# Design review: a minibinder against a DUF7344 domain-containing protein

This site on a DUF7344 domain-containing protein poses a mixed chemical problem. Methionine, proline, leucine and tyrosine offer surfaces to pack against, but they lie among a serine, a glutamate and several lysines. A binder has to cover the nonpolar patches while finding partners for the polar groups it takes out of water.

Target sequence: MTASIDESTDDQLELTEDVIFSLLASQRRRDLLRYVAHAGAEVPISMITEHVTGNETDGGVPSTKSQLKAVYVSLYQTHIPQLVEAGVVEYDPDTKVVRLTQRAEPLLAYLSFDPTATDRGLLAKVFRRRRDHEVE

Starting binder, 75 residues: SEEKERLIEQLRREGAKNPEFARVIERFIEKFVERGDTSAYAVAHEAVFQLWVQGRISDEAYDLLFELYEVVKRQ

Computed backbone of the complex, before any changes:
Amino acid sequence: MTASIDESTDDQLELTEDVIFSLLASQRRRDLLRYVAHAGAEVPISMITEHVTGNETDGGVPSTKSQLKAVYVSLYQTHIPQLVEAGVVEYDPDTKVVRLTQRAEPLLAYLSFDPTATDRGLLAKVFRRRRDHEVE
Amino acid sequence: SEEKERLIEQLRREGAKNPEFARVIERFIEKFVERGDTSAYAVAHEAVFQLWVQGRISDEAYDLLFELYEVVKRQ
């Protein structure tokens, strides 16, 4: 891959698959991307923090202040900077808002694909039938 | 409403302890509570959140803004 390859030809115009999967390897980054995409506009980091923290809390239990602060620190110090460096989001330090760029589109495409929704229903029927009864 | 006025009083008591918090909550009250500007909450919430993560206001002061927002929104 190193011989005579011109890195200026446009490898930098699209994210590589390895980079995409690396960025998507964090539930917090996935939650951020989904939330900002759903909003369709700029979203303050405080609201992203509350959303992401709420996703990590058991459904019937309110988020603690400690959980909120921990999520905020990870978003502010790690996840948002990684997404900015990859050009996937922009962060305005004056207004504290995050917005998606066009480079987010392939990440959102992977996130909207749910290979288990339909297949899981079919597989659940097959596996449940095997466990409950062997007659086909 | 009685609950709205009580929450405003509590916010103002917390504002007496912290001038920057006071400025944020008074601007929020003016824009949202008095004028119905629904966009005001996001701005106020971010400002209050930043004070809170910096340790400059209490957990209780942080919660009061959301409580007032919810009461007024239901009206």

Every structure and every effect on binding described here is a computed prediction, not a measurement.

The starting binder meets the target with its third and fourth helices. Helix 3 supplies Tyr41, His45, Glu46, Phe49, Gln50, Trp52 and Val53, and helix 4 adds Asp59, Tyr62 and Asp63. All replacements are in the binder. Each variant is made from, and compared with, the working design, meaning the best one so far.

## Helix 3 beside the target's Pro44 and Met47

Here is what alanine 42 to proline and histidine 45 to asparagine do to this binder: they raise its predicted affinity. Ala42 only grazes the target's Pro44 and Met47, whereas the proline ring rests against both. Asn45 keeps the histidine's hydrogen bond to target Glu50 but gives up its packing and its bond to target Ser46. The binder's Tyr62 also gains contact with target Leu68. Better nonpolar packing may explain the gain, though neither replacement is tested alone. Both enter the working design.

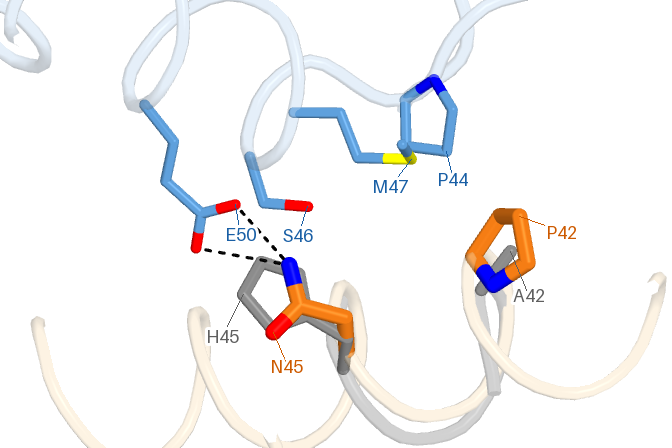
Alanine 42 to proline and histidine 45 to asparagine, with old side chains gray, new ones orange, and the target's Pro44, Ser46, Met47 and Glu50 blue. Each close-up shows one of several predicted models, with close polar atoms joined by dashes; only those that persist from model to model count as bonds in the text.

## Helix 4 and the approach to target Glu50

As for tyrosine 62 to histidine with aspartate 63 to glutamate, the variant is predicted to bind far more loosely. In the working design, Tyr62 hydrogen-bonds to target Glu50 and lies against target Lys65 and Leu68, while Asp63 forms a salt bridge with that lysine. The variant cannot be placed reliably on the target. Histidine may fall short of Glu50, and glutamate may carry its charge too far out.

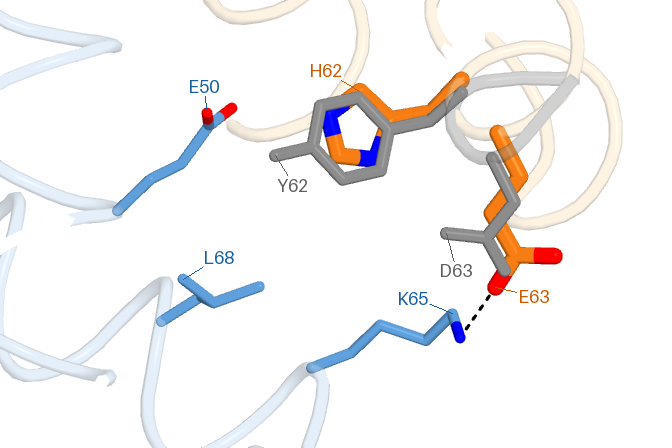
Tyrosine 62 to histidine and aspartate 63 to glutamate, beside target Glu50, Lys65 and Leu68.

The thing to know about proline 42 to arginine with tyrosine 62 to proline is that it greatly weakens the modelled interaction. No dependable complex emerges. Arginine puts a long, charged chain where proline meets target Pro44 and Met47. Proline at 62 removes the hydroxyl that binds target Glu50 and could also distort helix 4.

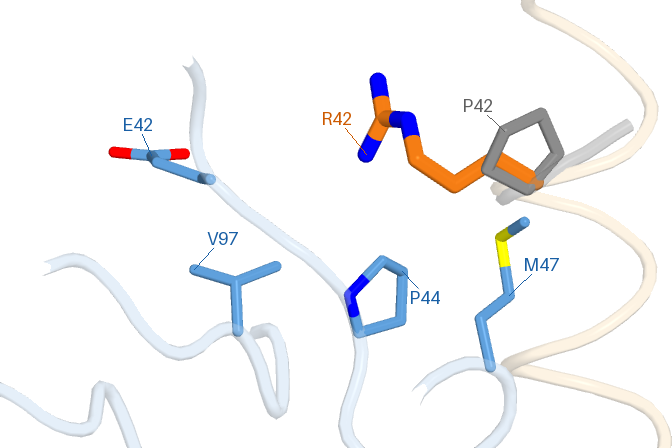
Proline 42 to arginine, overlaid on the earlier design's pose near target Glu42, Pro44, Met47 and Val97.

## The middle of helix 3, facing target Ser46 and Lys96

In the variant with glutamate 46 to histidine and aspartate 59 to glutamate, predicted recognition of the target is far poorer. The binder's Glu46 hydrogen-bonds to both the backbone and side chain of target Ser46 and lies against target Pro44 and Lys96. Its Asp59 touches target Lys65. The variant's placement is uncertain, but a histidine ring may be unable to reproduce the bonding geometry at the serine.

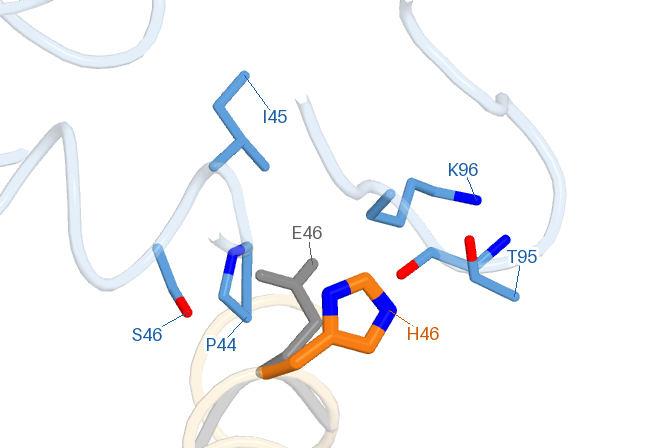
Glutamate 46 to histidine, overlaid on the earlier pose near target Pro44, Ser46 and Lys96.

The binder is altered by phenylalanine 49 to histidine, and its predicted grip is thereby greatly loosened. Phe49 packs against target Ser46, Thr49 and Tyr72, and with histidine there is no convincing bound arrangement. Because this replacement stands alone, the loss belongs to position 49. The likely reason is that a smaller, polar ring covers this patch poorly and costs more to take out of water.

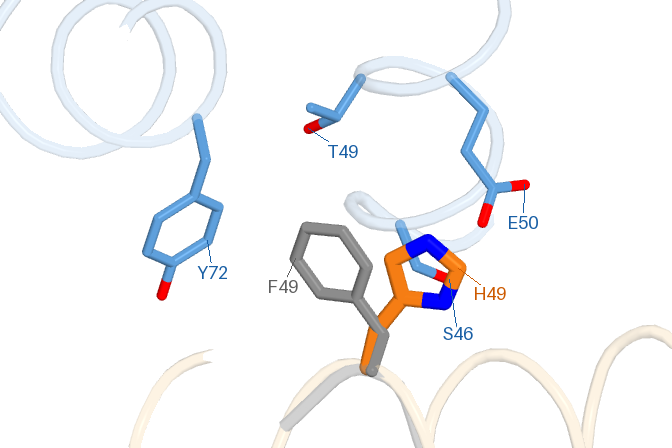
Phenylalanine 49 to histidine, overlaid on the earlier pose near target Ser46, Thr49, Glu50 and Tyr72.

For glutamate 30 to aspartate with glutamate 46 to glutamine, computed affinity is sharply down. Position 30, on helix 2, has no lasting target contact in either form. Gln46 keeps the glutamate's contacts and adds a hydrogen bond to the backbone of target Lys96. The binder's Asn45 gains a bond to target Ser46, while its Pro42 slips off target Pro44. These contacts do not explain so large a fall. Losing a negative charge near a lysine may contribute.

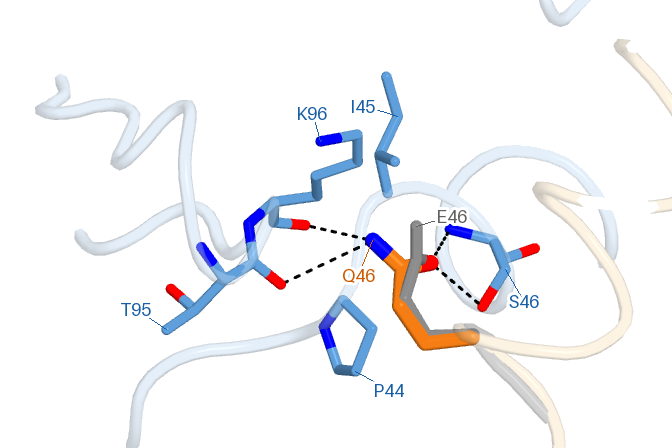
Glutamate 46 to glutamine, beside target Pro44, Ser46 and Lys96.

Here is what glutamine 50 to methionine and aspartate 59 to glutamate do: they lower predicted affinity by a wide margin. The original residues rest against target Lys96 and Lys65, respectively, and the variant's contacts cannot be assigned. Methionine removes a polar amide beside a lysine, and glutamate lengthens an acidic side chain. Either could be responsible.

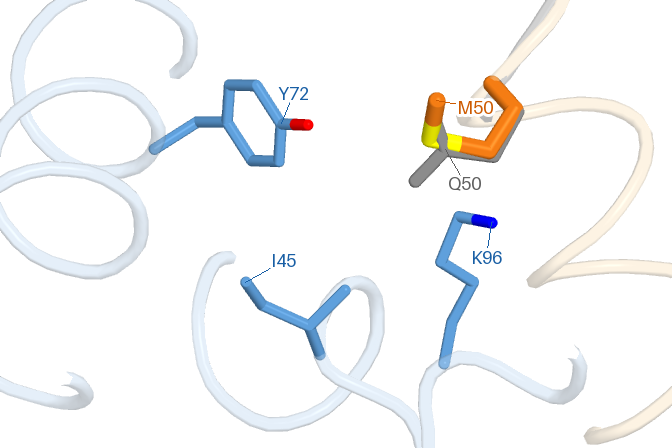
Glutamine 50 to methionine, overlaid on the earlier pose near target Ile45, Tyr72 and Lys96.

With valine 24 to threonine and glutamate 46 to glutamine, the binder is expected to hold the target much more loosely. Position 24, on helix 2, makes no steady contact before or after. Gln46 again keeps the glutamate's partners and bonds to the backbone of target Lys96, and binder Asn45 again reaches target Ser46. The contacts leave the loss unexplained. The missing charge could matter, as could a polar threonine within the binder's fold.

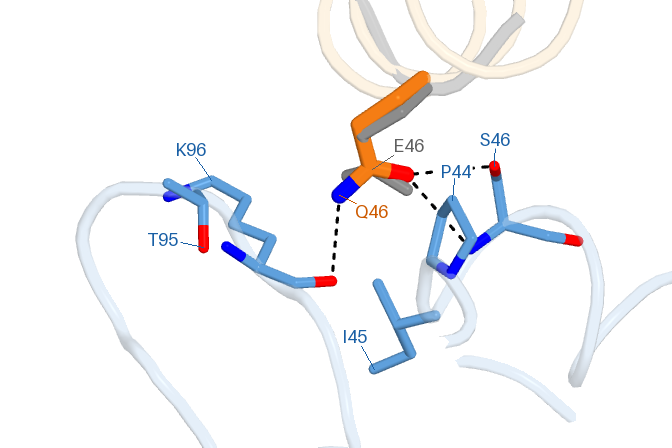
Glutamate 46 to glutamine, among target Pro44, Ile45, Ser46, Thr95 and Lys96.

## The target surface from Lys65 to Tyr72

The thing to know about valine 53 to tyrosine is that it strengthens the predicted interaction. Valine touches only target Tyr72, while tyrosine keeps that contact and extends to target Lys69. Elsewhere, binder Asn45 gains a hydrogen bond to target Ser46, and binder Gln50 gains one to target Tyr72. The larger ring probably helps by covering the hydrocarbon stretch of the lysine. Tyr53 joins Pro42 and Asn45 in the working design.

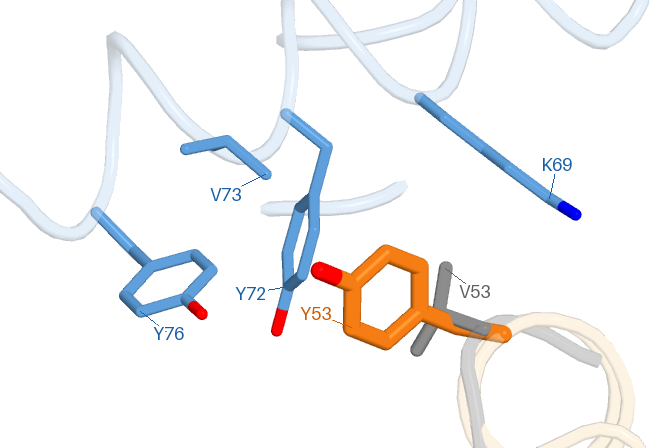
Valine 53 to tyrosine, beside target Lys69, Tyr72, Val73 and Tyr76.

In the variant with tyrosine 62 to glycine and aspartate 63 to serine, modelled recognition is much poorer. No trustworthy complex is found. Glycine offers nothing to replace the tyrosine's contacts with target Glu50, Lys65 and Leu68, and it tends to destabilize helices. Neutral serine cannot keep the salt bridge to target Lys65.

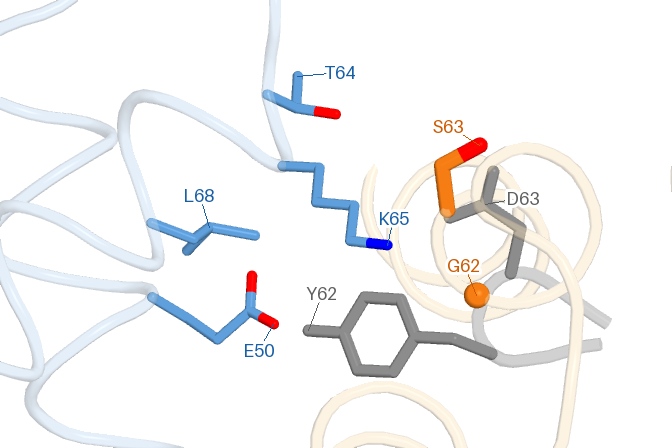
Tyrosine 62 to glycine and aspartate 63 to serine, beside target Glu50, Thr64, Lys65 and Leu68.

## The polar center and the packing around it

The binder is altered by asparagine 45 to isoleucine and glutamate 46 to phenylalanine. Its computed grip is far looser, with no well-defined placement. Asn45 bonds to target Ser46 and Glu50, and Glu46 bonds to the same serine. Neither new side chain can form these hydrogen bonds, so the pair would probably cover polar groups without satisfying them.

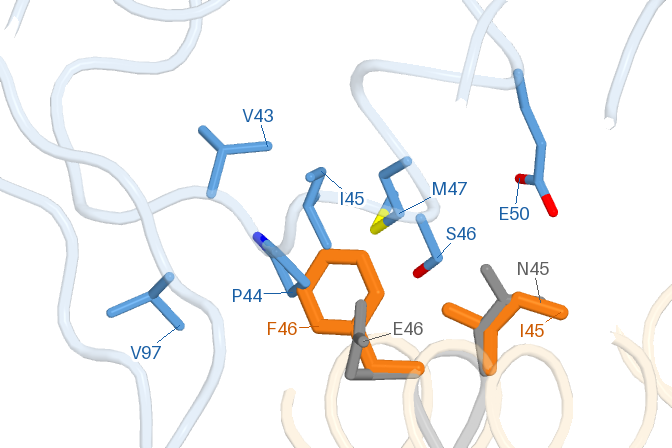
Asparagine 45 to isoleucine and glutamate 46 to phenylalanine, overlaid on the earlier pose near target Pro44, Ser46, Met47 and Glu50.

For glutamate 46 to tryptophan with tyrosine 62 to methionine, predicted affinity drops steeply. The original side chains hydrogen-bond to target Ser46 and Glu50, respectively, and the variant has no reliable bound structure. Tryptophan may be too bulky beside the serine, and methionine lacks the tyrosine's hydroxyl.

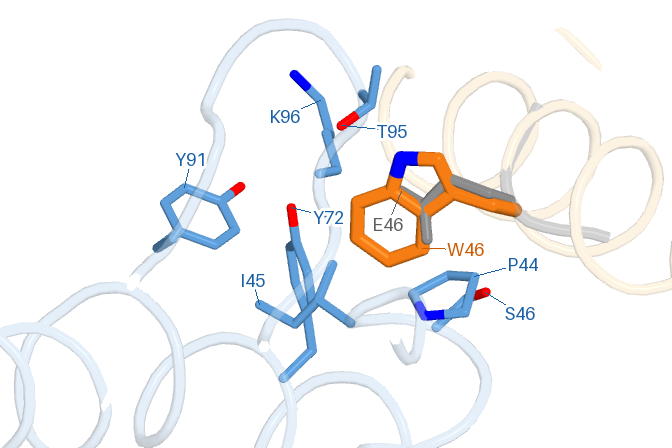
Glutamate 46 to tryptophan, overlaid on the earlier pose near target Pro44, Ser46, Tyr72 and Lys96.

Here is what asparagine 45 to alanine and aspartate 59 to glutamate do: they greatly lower expected affinity. The new contacts are uncertain, but alanine cannot make the amide's bonds to target Ser46 and Glu50. Glu59, which replaces a contact with target Lys65, also appears in earlier weakened variants, so alanine cannot take all the blame.

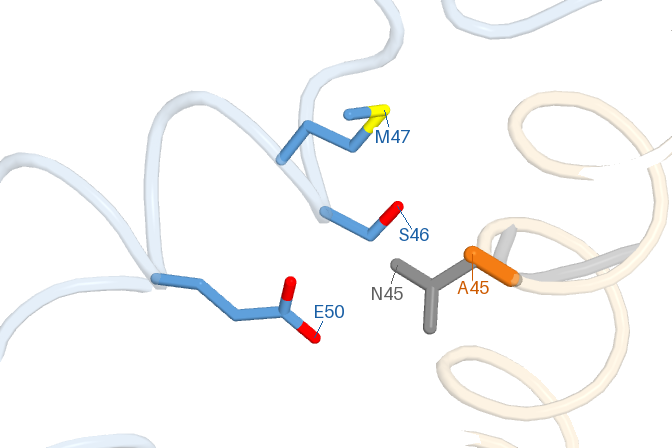
Asparagine 45 to alanine, overlaid on the earlier pose near target Ser46, Met47 and Glu50.

As for glutamate 46 to arginine with phenylalanine 49 to histidine, predicted binding is far looser, and the binder finds no settled position. Arginine reverses the charge beside target Lys96 and cannot accept hydrogen bonds from target Ser46. Histidine in place of the phenyl ring against target Thr49 and Tyr72 is already damaging alone, so arginine's share is unknown.

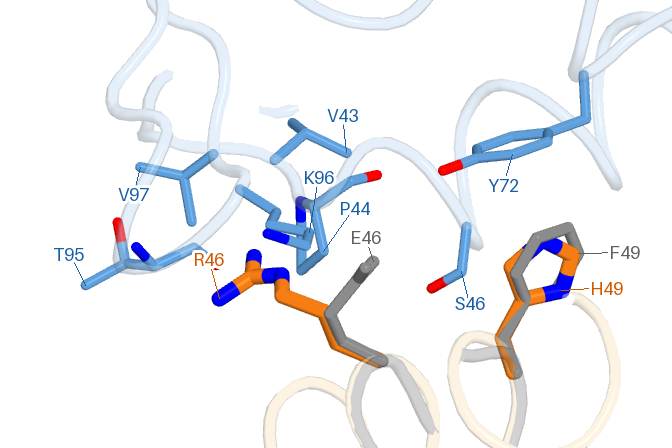
Glutamate 46 to arginine and phenylalanine 49 to histidine, overlaid on the earlier pose near target Pro44, Ser46, Tyr72 and Lys96.

The thing to know about glutamate 46 to tryptophan with phenylalanine 49 to leucine is that it severely weakens the computed interaction. The bound geometry is unresolved. Tryptophan lacks the oxygen atoms that engage target Ser46. Leucine is nonpolar but has no broad, flat face to set against target Thr49 and Tyr72. Whether leucine alone would be tolerated remains open.

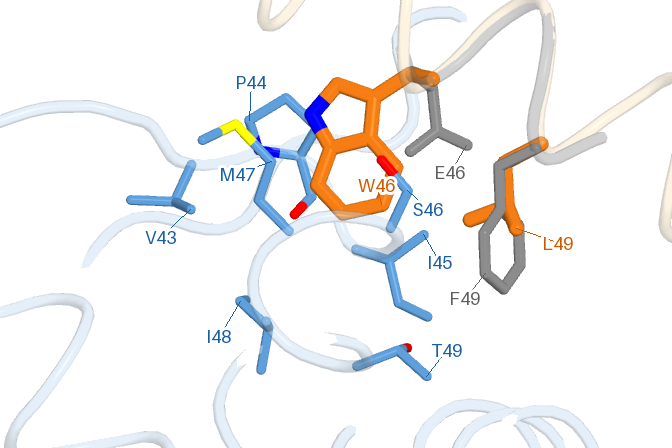
Glutamate 46 to tryptophan and phenylalanine 49 to leucine, overlaid on the earlier pose near target Pro44, Ser46 and Thr49.

In the variant with glutamate 46 to glutamine and glutamine 54 to glutamate, predicted recognition is better. Gln46 preserves the bonds to target Ser46 and the packing against target Pro44 and Lys96. Position 54 has no persistent target contact either way. Binder Asn45 gains packing against target Met47, while binder Gln50 loses its bond to target Tyr72.

Unlike the earlier Gln46 variants, this one keeps the binder's net charge, which may suit a site rich in lysine. That is an inference, particularly since Tyr53 is now present too. Both replacements enter the working design.

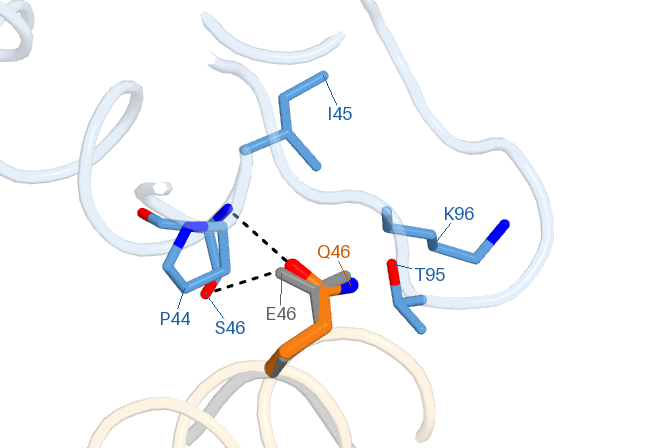
Glutamate 46 to glutamine, with target Pro44, Ser46, Thr95 and Lys96.

## The flanks at target Met47 and Lys69

The binder is altered by asparagine 45 to lysine and glutamate 70 to aspartate, and its modelled grip slackens greatly. No reliable arrangement results. Although lysine might pair with target Glu50, it may be too long for the space where Asn45 meets target Ser46, Met47 and Glu50. Binder Glu70, on helix 4, has no steady target contact, but aspartate there could weaken the helix.

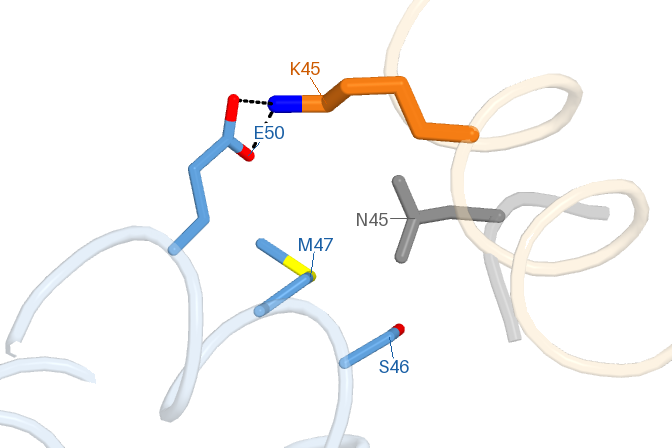
Asparagine 45 to lysine, beside target Ser46, Met47 and Glu50.

For proline 42 to arginine with aspartate 59 to glutamate, expected affinity is far down, and the variant's placement is in doubt. Arginine again displaces the compact ring against target Pro44 and Met47, while glutamate changes the reach toward target Lys65. Neither replacement is ever tested alone, so their effects cannot be separated.

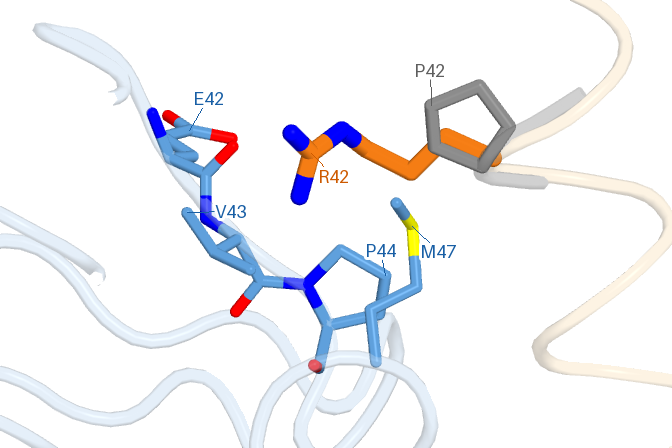
Proline 42 to arginine, overlaid on the earlier pose near target Glu42, Val43, Pro44 and Met47.

Here is what proline 42 to aspartate and tyrosine 53 to tryptophan do: they cut predicted affinity sharply, leaving no credible bound structure. Aspartate brings a charge to the nonpolar patch at target Pro44 and Met47. Tyr53 by now lies against target Lys69, Tyr72 and Val73, where a larger indole may not fit. The working design is retained.

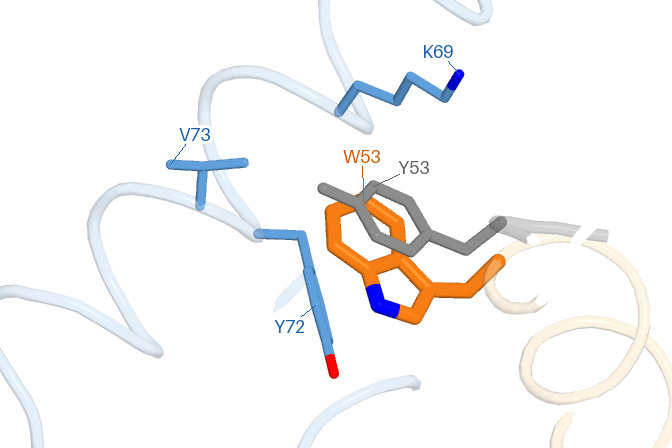
Tyrosine 53 to tryptophan, beside target Lys69, Tyr72 and Val73.

## The whole interface

The best design carries alanine 42 to proline, histidine 45 to asparagine, glutamate 46 to glutamine, valine 53 to tyrosine and glutamine 54 to glutamate. It is predicted to bind far better than the starting binder, and its interface is modelled with confidence.

Final sequence: SEEKERLIEQLRREGAKNPEFARVIERFIEKFVERGDTSAYPVANQAVFQLWYEGRISDEAYDLLFELYEVVKRQ

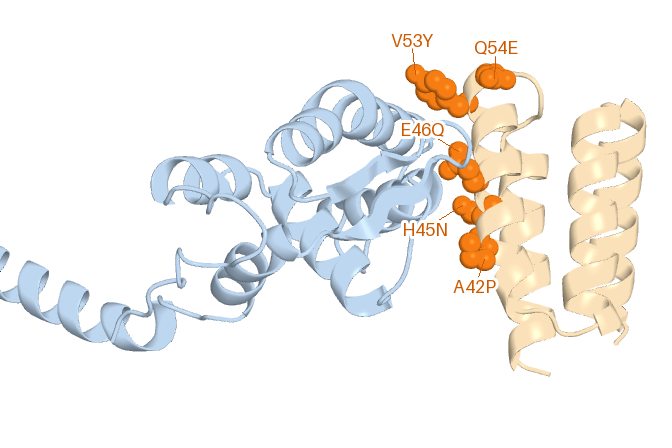
The final complex, with the target pale blue, the binder pale orange and the side chains that differ from the start as orange spheres.

The predictions favor a polar center flanked by nonpolar packing. At the center, they favor a compact amide at binder position 45 for target Ser46 and Glu50, and glutamate or glutamine at 46 for the serine's backbone and side chain. Glutamine does well only in the design that also has Glu54 and Tyr53, so these are best kept together.

Around that center, the favored binder sets Tyr41 and a compact Pro42 against target Met47, and Phe49 against target Thr49, Leu68 and Tyr72. Its Trp52 and Tyr53 cover the stretch from target Lys65 to Val73. On helix 4, it keeps Tyr62 for target Glu50, with the short acids Asp59 and Asp63 beside target Lys65.

The clearest evidence, from single replacements, favors tyrosine over valine at 53 and phenylalanine over histidine at 49. With less certainty, the paired replacements argue against charge at 42, nonpolar residues or lysine at 45, aromatic rings or arginine at 46, glutamate at 59, and giving up the tyrosine at 62.